Biochemist: What surface does this minibinder cover on its target, a DUF469 family protein from an Acidobacteriota bacterium?

The target sequence is MGMVKSKLKRRLRKKFHLGEFQEFGFDVSVNFKKGNGEIQFDKFWNAFIGEIEKNGLVCGGGGDYNGWQVFVTSERKFASPTSSDKERIRIWLESCFEVENCKVGEFLDAWNDPKWNY

The 86-residue starting binder is MKFRFFITRKDPKLLIIVLKAFKKKIKEHLKESGDEEFKKLVKKFEKKLDDYFKEALKDKKPRVITIDIEIDDNNLEITYKIRIKE

In silico complex, binder last:
């Protein structure tokens, strides 16, 4: 949708999440150590969700016991995570026993990035 | 195979992202199967998920939603459990 022009009315920019109403997020890829069971993954999952919410963030995604792909964004409307938020999540994941490694991606437009068009 | 999808808040953009990621994962799995009866089962399951999320969006409380899914190619079964946590 090619509606990103400087002359669009504010209402349309807000409706389509353009310009100052953009909401960005970032991808997180996690590879898990082998040998973790279902109970251990539930504990990790709860801890991860807690850390996300503690930082005013929300996320969605998933995967299997080998790894996850998760998209993280701000809980507030018309807001985006900061680089500090991204670094905090990366460091937290690197500290987790269950995690072999993780990768944190670049900021993407959560609404309009072409990645969301399958 | 077993996998989990989750959303920490009922946000329309996250719902779209998660549903698309799930459908992509299922399509990749189906390329290996090729079974037409299994493909029908998957389409029925996708519709049930779509209906569930439409209903879940009517509830305005923020919620964590998880979907645990197991796909059994041998028995042509999809089992799932949806959990909602406030």
């Amino acid at each position: 949708m090619g509606m990103v022009k400087s002359k669009l009315k504010r209402r349309l920019r807000k409706k389509f999440h353009l310009g100052e109403f953009q909401e960005f997020g970032f991808d997180v890829s996690v590879n898990f150590k082998k040998g973790n069971g279902e109970i251990q993954f539930d504990k990790f999952w709860n801890a991860f969700i807690g850390e996300i919410e503690k930082n005013g963030l929300v996320c969605g995604g998933g995967g299997d016991y080998n790894g996850w792909q998760v998209f993280v964004t701000s809980e507030r409307k018309f807001a985006s995570p900061t680089s500090s938020d991204k670094e905090r999540i990366r460091i937290w994941l690197e500290s987790c026993f269950e995690v072999e490694n993780c990768k944190v991606g670049e900021f993407l437009d959560a609404w309009n990035d072409p990645k969301w068009n399958y | 195979m077993k996998f989990r999808f989750f959303i920490t808040r009922k946000d329309p953009k996250l719902l779209i992202i998660v549903l698309k990621a799930f459908k992509k994962k299922i399509k990749e799995h189906l390329k290996e199967s090729g079974d037409e009866e299994f493909k029908k089962l998957v389409k029925k399951f996708e519709k049930k998920l779509d209906d569930y999320f439409k209903e879940a969006l009517k509830d305005k409380k923020p919620r964590v939603i998880t979907i645990d899914i197991e796909i059994d190619d041998n028995n042509l079964e999809i089992t799932y459990k949806i959990r909602i946590k406030e």

Structural biologist: It covers a glycine-rich strand, a neighboring helix and loops bearing aromatic residues. The binder's first strand pairs with that target strand, and its first helix lies alongside. All the structures and binding changes here are computational predictions, not experimental observations.

Biochemist: Each step modifies the best design so far, the parent. What comes of Phe5Tyr, Lys13Ile and Val18Ala?

Structural biologist: Predicted affinity increases, and this becomes the parent. Binder position 13 gives up a salt bridge with target Glu23 but stays against Ala110 and Trp111, which plausibly suit a nonpolar side chain. The smaller Ala18 shifts from target Gly60 to Gly61, while Tyr5 only grazes that strand. No single substitution can take the credit.

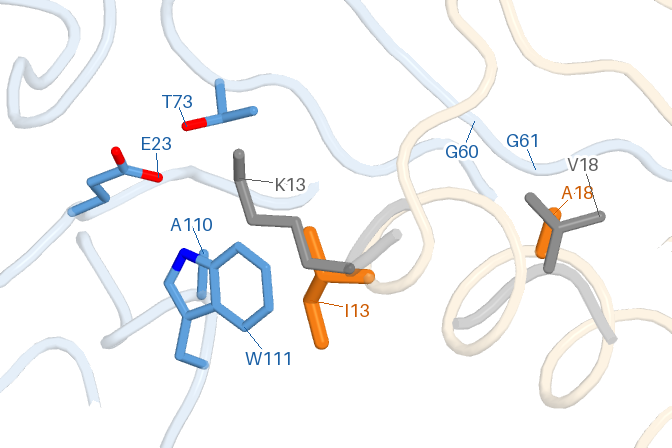
Lys13Ile and Val18Ala near target Glu23, Gly61 and Trp111, with old side chains gray, new ones orange and target residues blue. Only one of the repeated predictions is pictured each time, with dashes for its possible hydrogen bonds; the description keeps to bonds found in a majority of the models.

Biochemist: What about Phe6Tyr with Ala18Leu?

Structural biologist: The pair is predicted to weaken binding greatly, and no reliable complex emerges. In the parent, Phe6 extends from the first strand into a pocket lined by target Trp45, Phe48, Ile49 and Trp68. Burying a hydroxyl there may be costly, or leucine may crowd target Gly61.

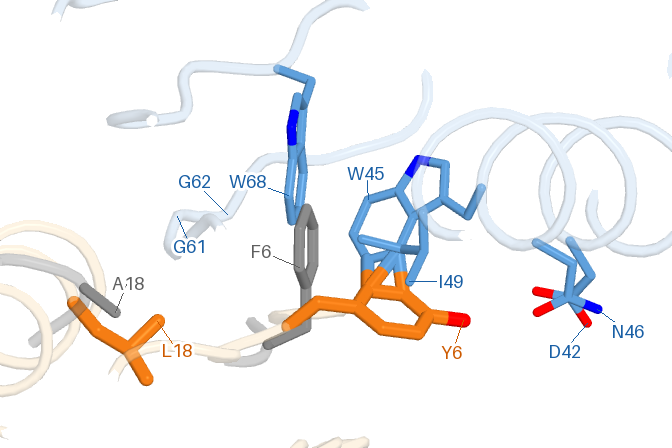
Phe6Tyr and Ala18Leu with target Trp45, Ile49, Gly61 and Trp68.

Biochemist: And Phe3Met with Leu41Gln?

Structural biologist: This design is predicted to bind more tightly, so both carry forward. Flexible Met3 keeps the first strand's contact with target Gly63 and adds Asp64, while binder Lys2 gains target Tyr65. Position 41, in the binder's second helix, has no lasting target contact either way.

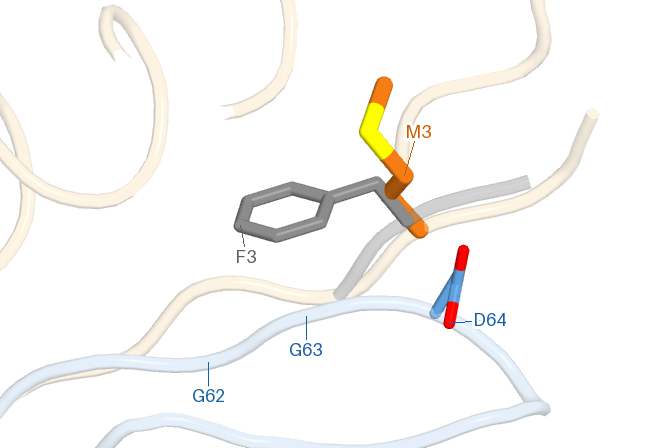
Phe3Met beside target Gly62, Gly63 and Asp64.

Biochemist: How do Ile7Phe, Arg9Glu, Leu19Val and Lys20Asn fare?

Structural biologist: Predicted affinity decreases sharply, and the parent stays. The binder cannot be placed with confidence, so only the old contacts offer clues. Ile7 lies against target Gly60, where a ring may not fit, and Arg9 against target Glu75, which could repel a glutamate.

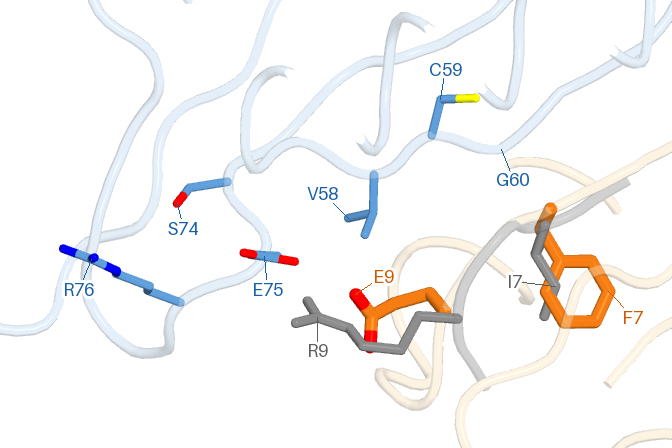
Arg9Glu and Ile7Phe near target Val58, Gly60 and Glu75.

Biochemist: What follows from Lys2His, Ile7Val, Asp11Arg and Ile17Val?

Structural biologist: Together they are expected to enhance affinity, giving a new parent. In the binder's loop, Asp11 merely brushes target Trp111, whereas Arg11 forms a salt bridge with target Glu23 and hydrogen bonds to the backbone of Ser74 and Glu75. That is a plausible source of the gain, though it is not isolated. Both valines keep the isoleucines' contacts, and His2 retains target Tyr65 but loses a salt bridge with Glu38.

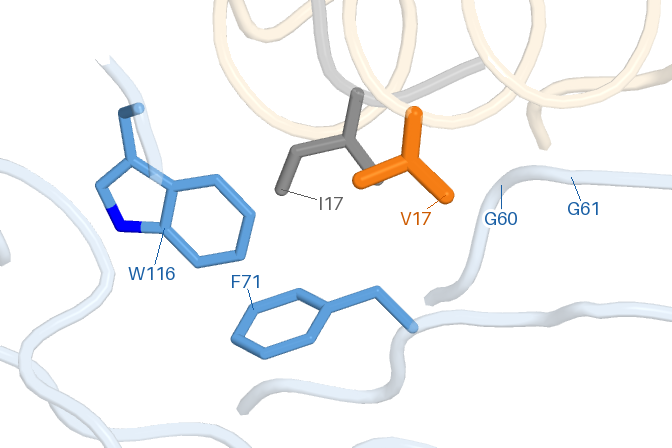
Ile17Val beside target Phe71 and Trp116.

Biochemist: What do Leu49Ala, Asp50Ala and Ile82Val do?

Structural biologist: They are predicted to be harmless but offer no advantage, so they are not kept. These positions, in the binder's second helix and third strand, make no persistent target contact. A salt bridge appears between binder Arg83 and target Asp42, without evident benefit.

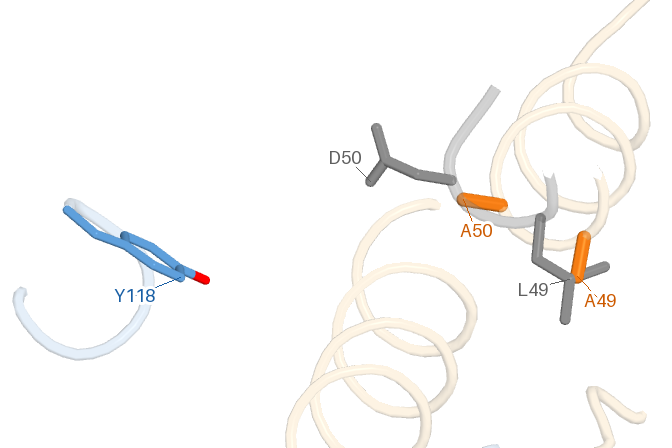
Asp50Ala and Leu49Ala, shown with target Tyr118.

Biochemist: And Val7Thr, Ile16Val and Lys20Ser?

Structural biologist: This step is expected to reduce affinity substantially. Thr7 hardly reaches target Gly60, and Val16 loses target Tyr118. Ser20 touches that tyrosine but lacks lysine's hydrogen bond to the backbone of target Lys115. The binder's strand and helix may both be loosening.

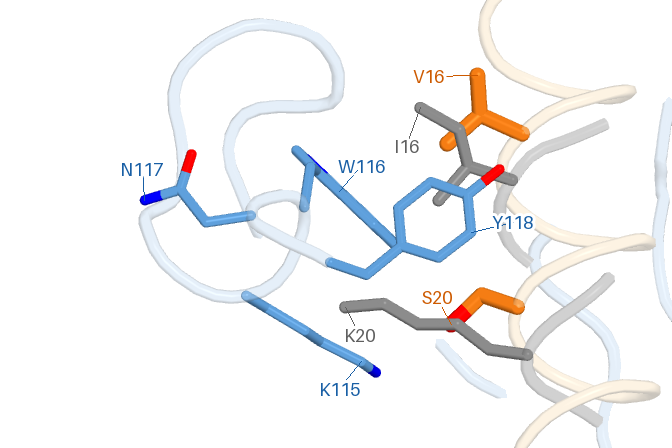
Lys20Ser and Ile16Val near target Lys115 and Tyr118.

Biochemist: What happens with Met3Lys, Arg4Tyr and Arg9Tyr?

Structural biologist: The variant is predicted to bind far more weakly. Replacing Arg4 removes a salt bridge with target Asp42, packing against Trp45 and a backbone hydrogen bond with Gly63. Lys3 gains target Glu38 and Tyr9 gains target Glu53, but the backbone pairing now runs through binder positions 5, 7 and 9. That suggests the strand slips by one residue into a less favorable register.

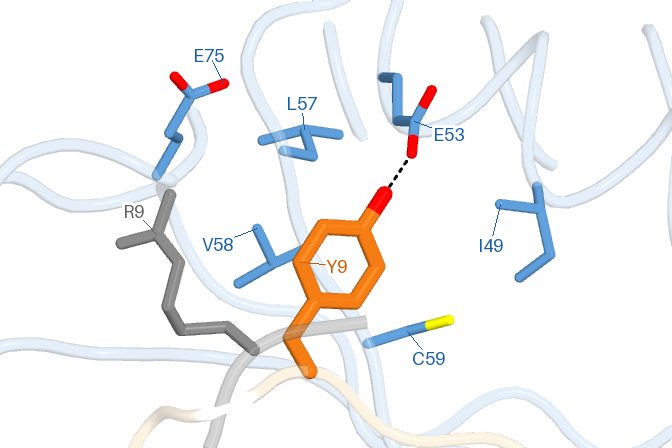
Arg9Tyr with target Glu53, Val58 and Cys59.

Biochemist: Suppose Arg9Tyr comes with Met3Gln, Tyr5Ile and Ala18His?

Structural biologist: That set is predicted to be very harmful, leaving no dependable binding arrangement. The parent's Ala18 and Tyr5 lie against target Gly61 through Gly63. Histidine may be too bulky there, although Arg9Tyr, shared with the previous step, is also a suspect.

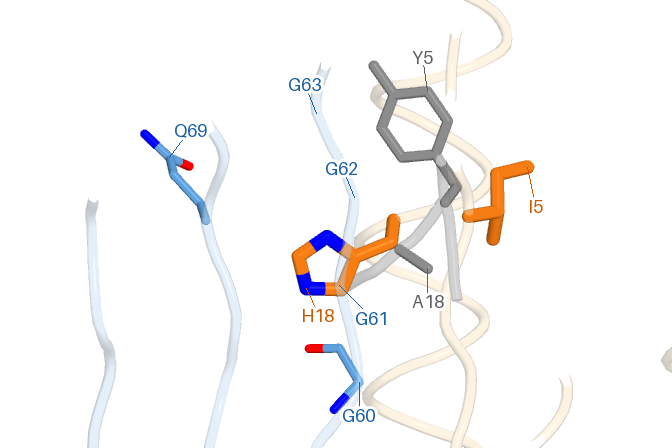
Ala18His and Tyr5Ile along target Gly60 through Gly63.

Biochemist: How about Val64Ile and Thr66Ile?

Structural biologist: Predicted affinity is essentially unchanged, and the parent stays. Both isoleucines, on the binder's second strand, settle against target Trp45, but binder Arg11 loses its salt bridge with target Glu23. The effects may cancel.

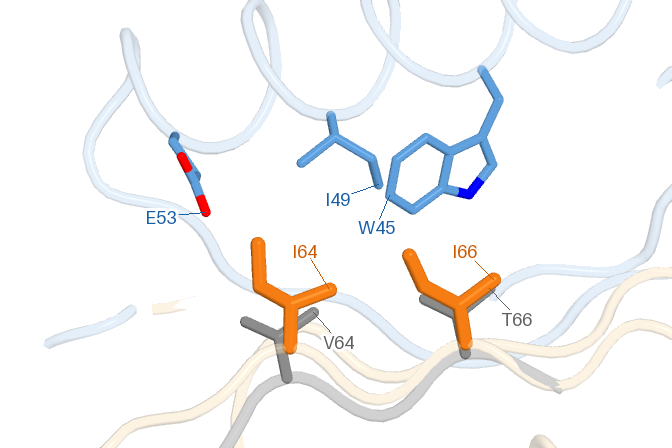
Val64Ile and Thr66Ile near target Trp45 and Ile49.

Biochemist: And Ile13Val with Ala21Leu?

Structural biologist: Predicted affinity decreases. In the first helix, the shorter Val13 exchanges target Phe71 and Trp116 for Trp111, while Leu21 reaches target Gln69. Binder Ala18 loses target Gly61, so the helix may sit less snugly.

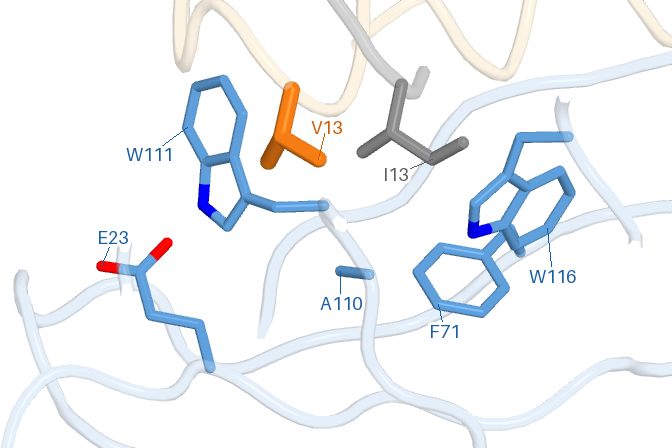
Ile13Val among target Phe71, Ala110, Trp111 and Trp116.

Biochemist: What is the effect of Lys25Ala, Lys27Glu, Lys47Glu and Thr79Lys?

Structural biologist: They are predicted to weaken binding. Of these binder residues, only Lys25 consistently touches the target, and alanine removes its salt bridge with target Asp64. That is the simplest explanation, though the added negative charge could also matter.

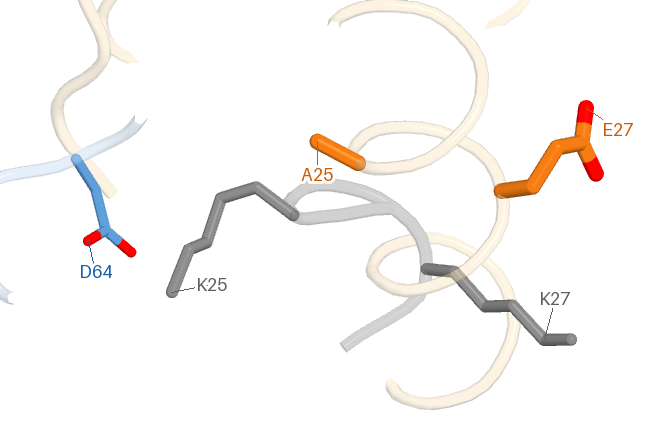
Lys25Ala and Lys27Glu with target Asp64.

Biochemist: What about Arg11Tyr, Ala18Lys and Lys25Asp?

Structural biologist: Predicted affinity decreases steeply. Tyr11 and Asp25 disengage, forfeiting the salt bridges with target Glu23 and Asp64, and Lys18 puts a long, charged side chain against target Gly60 and Gly61. Binder Lys10 takes over the Glu23 bridge, apparently without making up the loss.

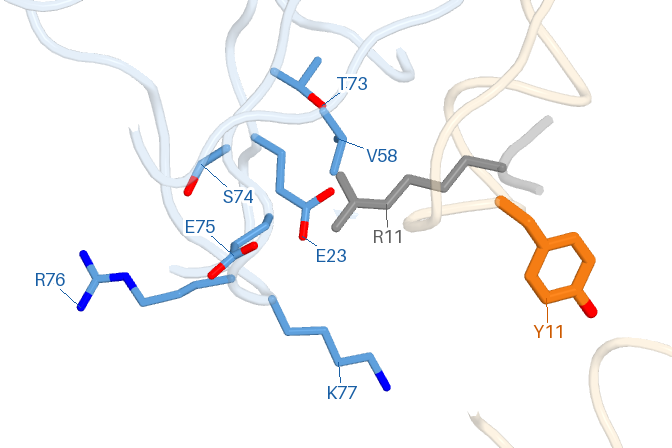
Arg11Tyr near target Glu23, Ser74 and Glu75.

Biochemist: How do Leu14Ala and Val17Ile turn out?

Structural biologist: They are expected to reduce affinity. Binder Leu14 rests against target Val58, Cys59, Gly60 and Phe71, whereas alanine only skims the first three. Ile17 keeps valine's partners, target Phe71 and Trp116, so lost hydrophobic packing at position 14 seems the likelier cause.

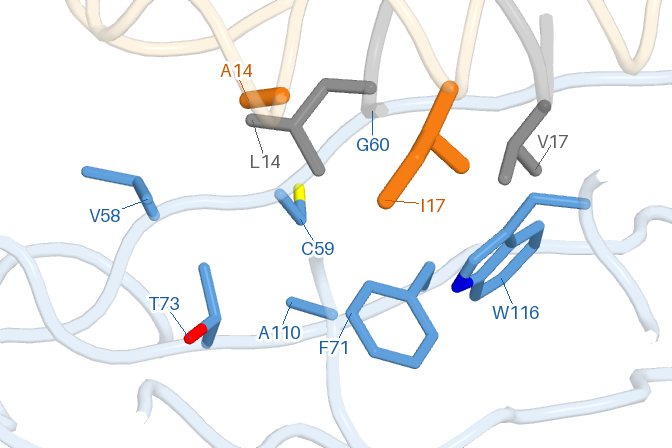
Leu14Ala and Val17Ile with target Val58, Phe71 and Trp116.

Biochemist: And Phe6Gln with Pro12Met?

Structural biologist: The design is predicted to bind much more weakly, with no trustworthy placement on the target. Polar glutamine probably cannot replace the ring in the pocket by target Trp45 and Phe48. Replacing Pro12, which meets target Trp111 at the start of the binder's first helix, may contribute.

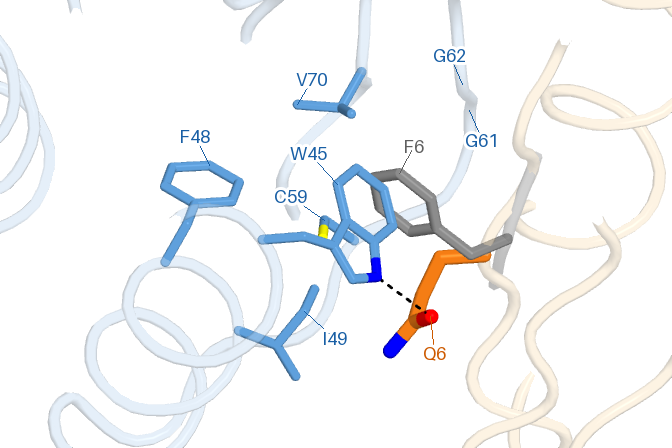
Phe6Gln among target Trp45, Phe48 and Ile49.

Biochemist: What comes of Arg11Asn and Ala21Gly?

Structural biologist: These substitutions are predicted to be harmful. Asn11 just brushes target Trp111, losing arginine's links to Glu23, Ser74 and Glu75. Gly21 gives up a faint contact with target Gly62 and may also destabilize the binder's helix.

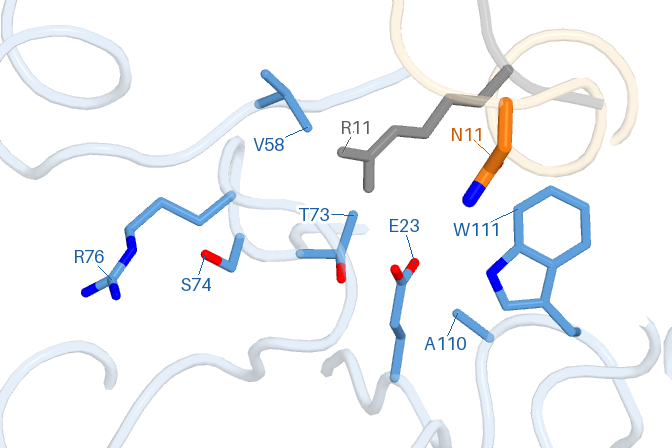
Arg11Asn near target Glu23, Ser74 and Trp111.

Biochemist: Which design is best overall?

Structural biologist: The parent from the fifth step, which is predicted to bind far more tightly than the start. It carries Lys2His, Phe3Met, Phe5Tyr, Ile7Val, Asp11Arg, Lys13Ile, Ile17Val, Val18Ala and Leu41Gln.

Its sequence is MHMRYFVTRKRPILLIVALKAFKKKIKEHLKESGDEEFKKQVKKFEKKLDDYFKEALKDKKPRVITIDIEIDDNNLEITYKIRIKE

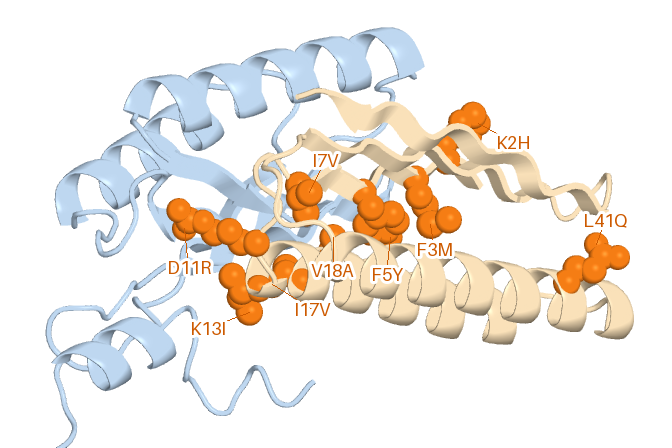
The final complex, with the target pale blue, the binder pale orange and side chains that differ from the start as orange spheres.

Biochemist: So what does this target want from a binder?

Structural biologist: The predictions favor a strand paired with target Cys59 through Gly63, with binder Phe6 in the hydrophobic pocket. They favor positive binder residues facing target acids: Arg4 with Asp42, Arg11 with Glu23 and Lys25 with Asp64. On the binder's helix, nonpolar Ile13, Leu14 and Val17 cover the patch around target Phe71 and Trp116, while the binder's compact Val7 and Ala18 suit the glycine stretch.

Because the substitutions come in groups, each preference is an inference. Still, the predictions argue against polar groups at binder positions 6 and 7, bulk at 7 and 18, shortening 13 or 14, and giving up those salt bridges.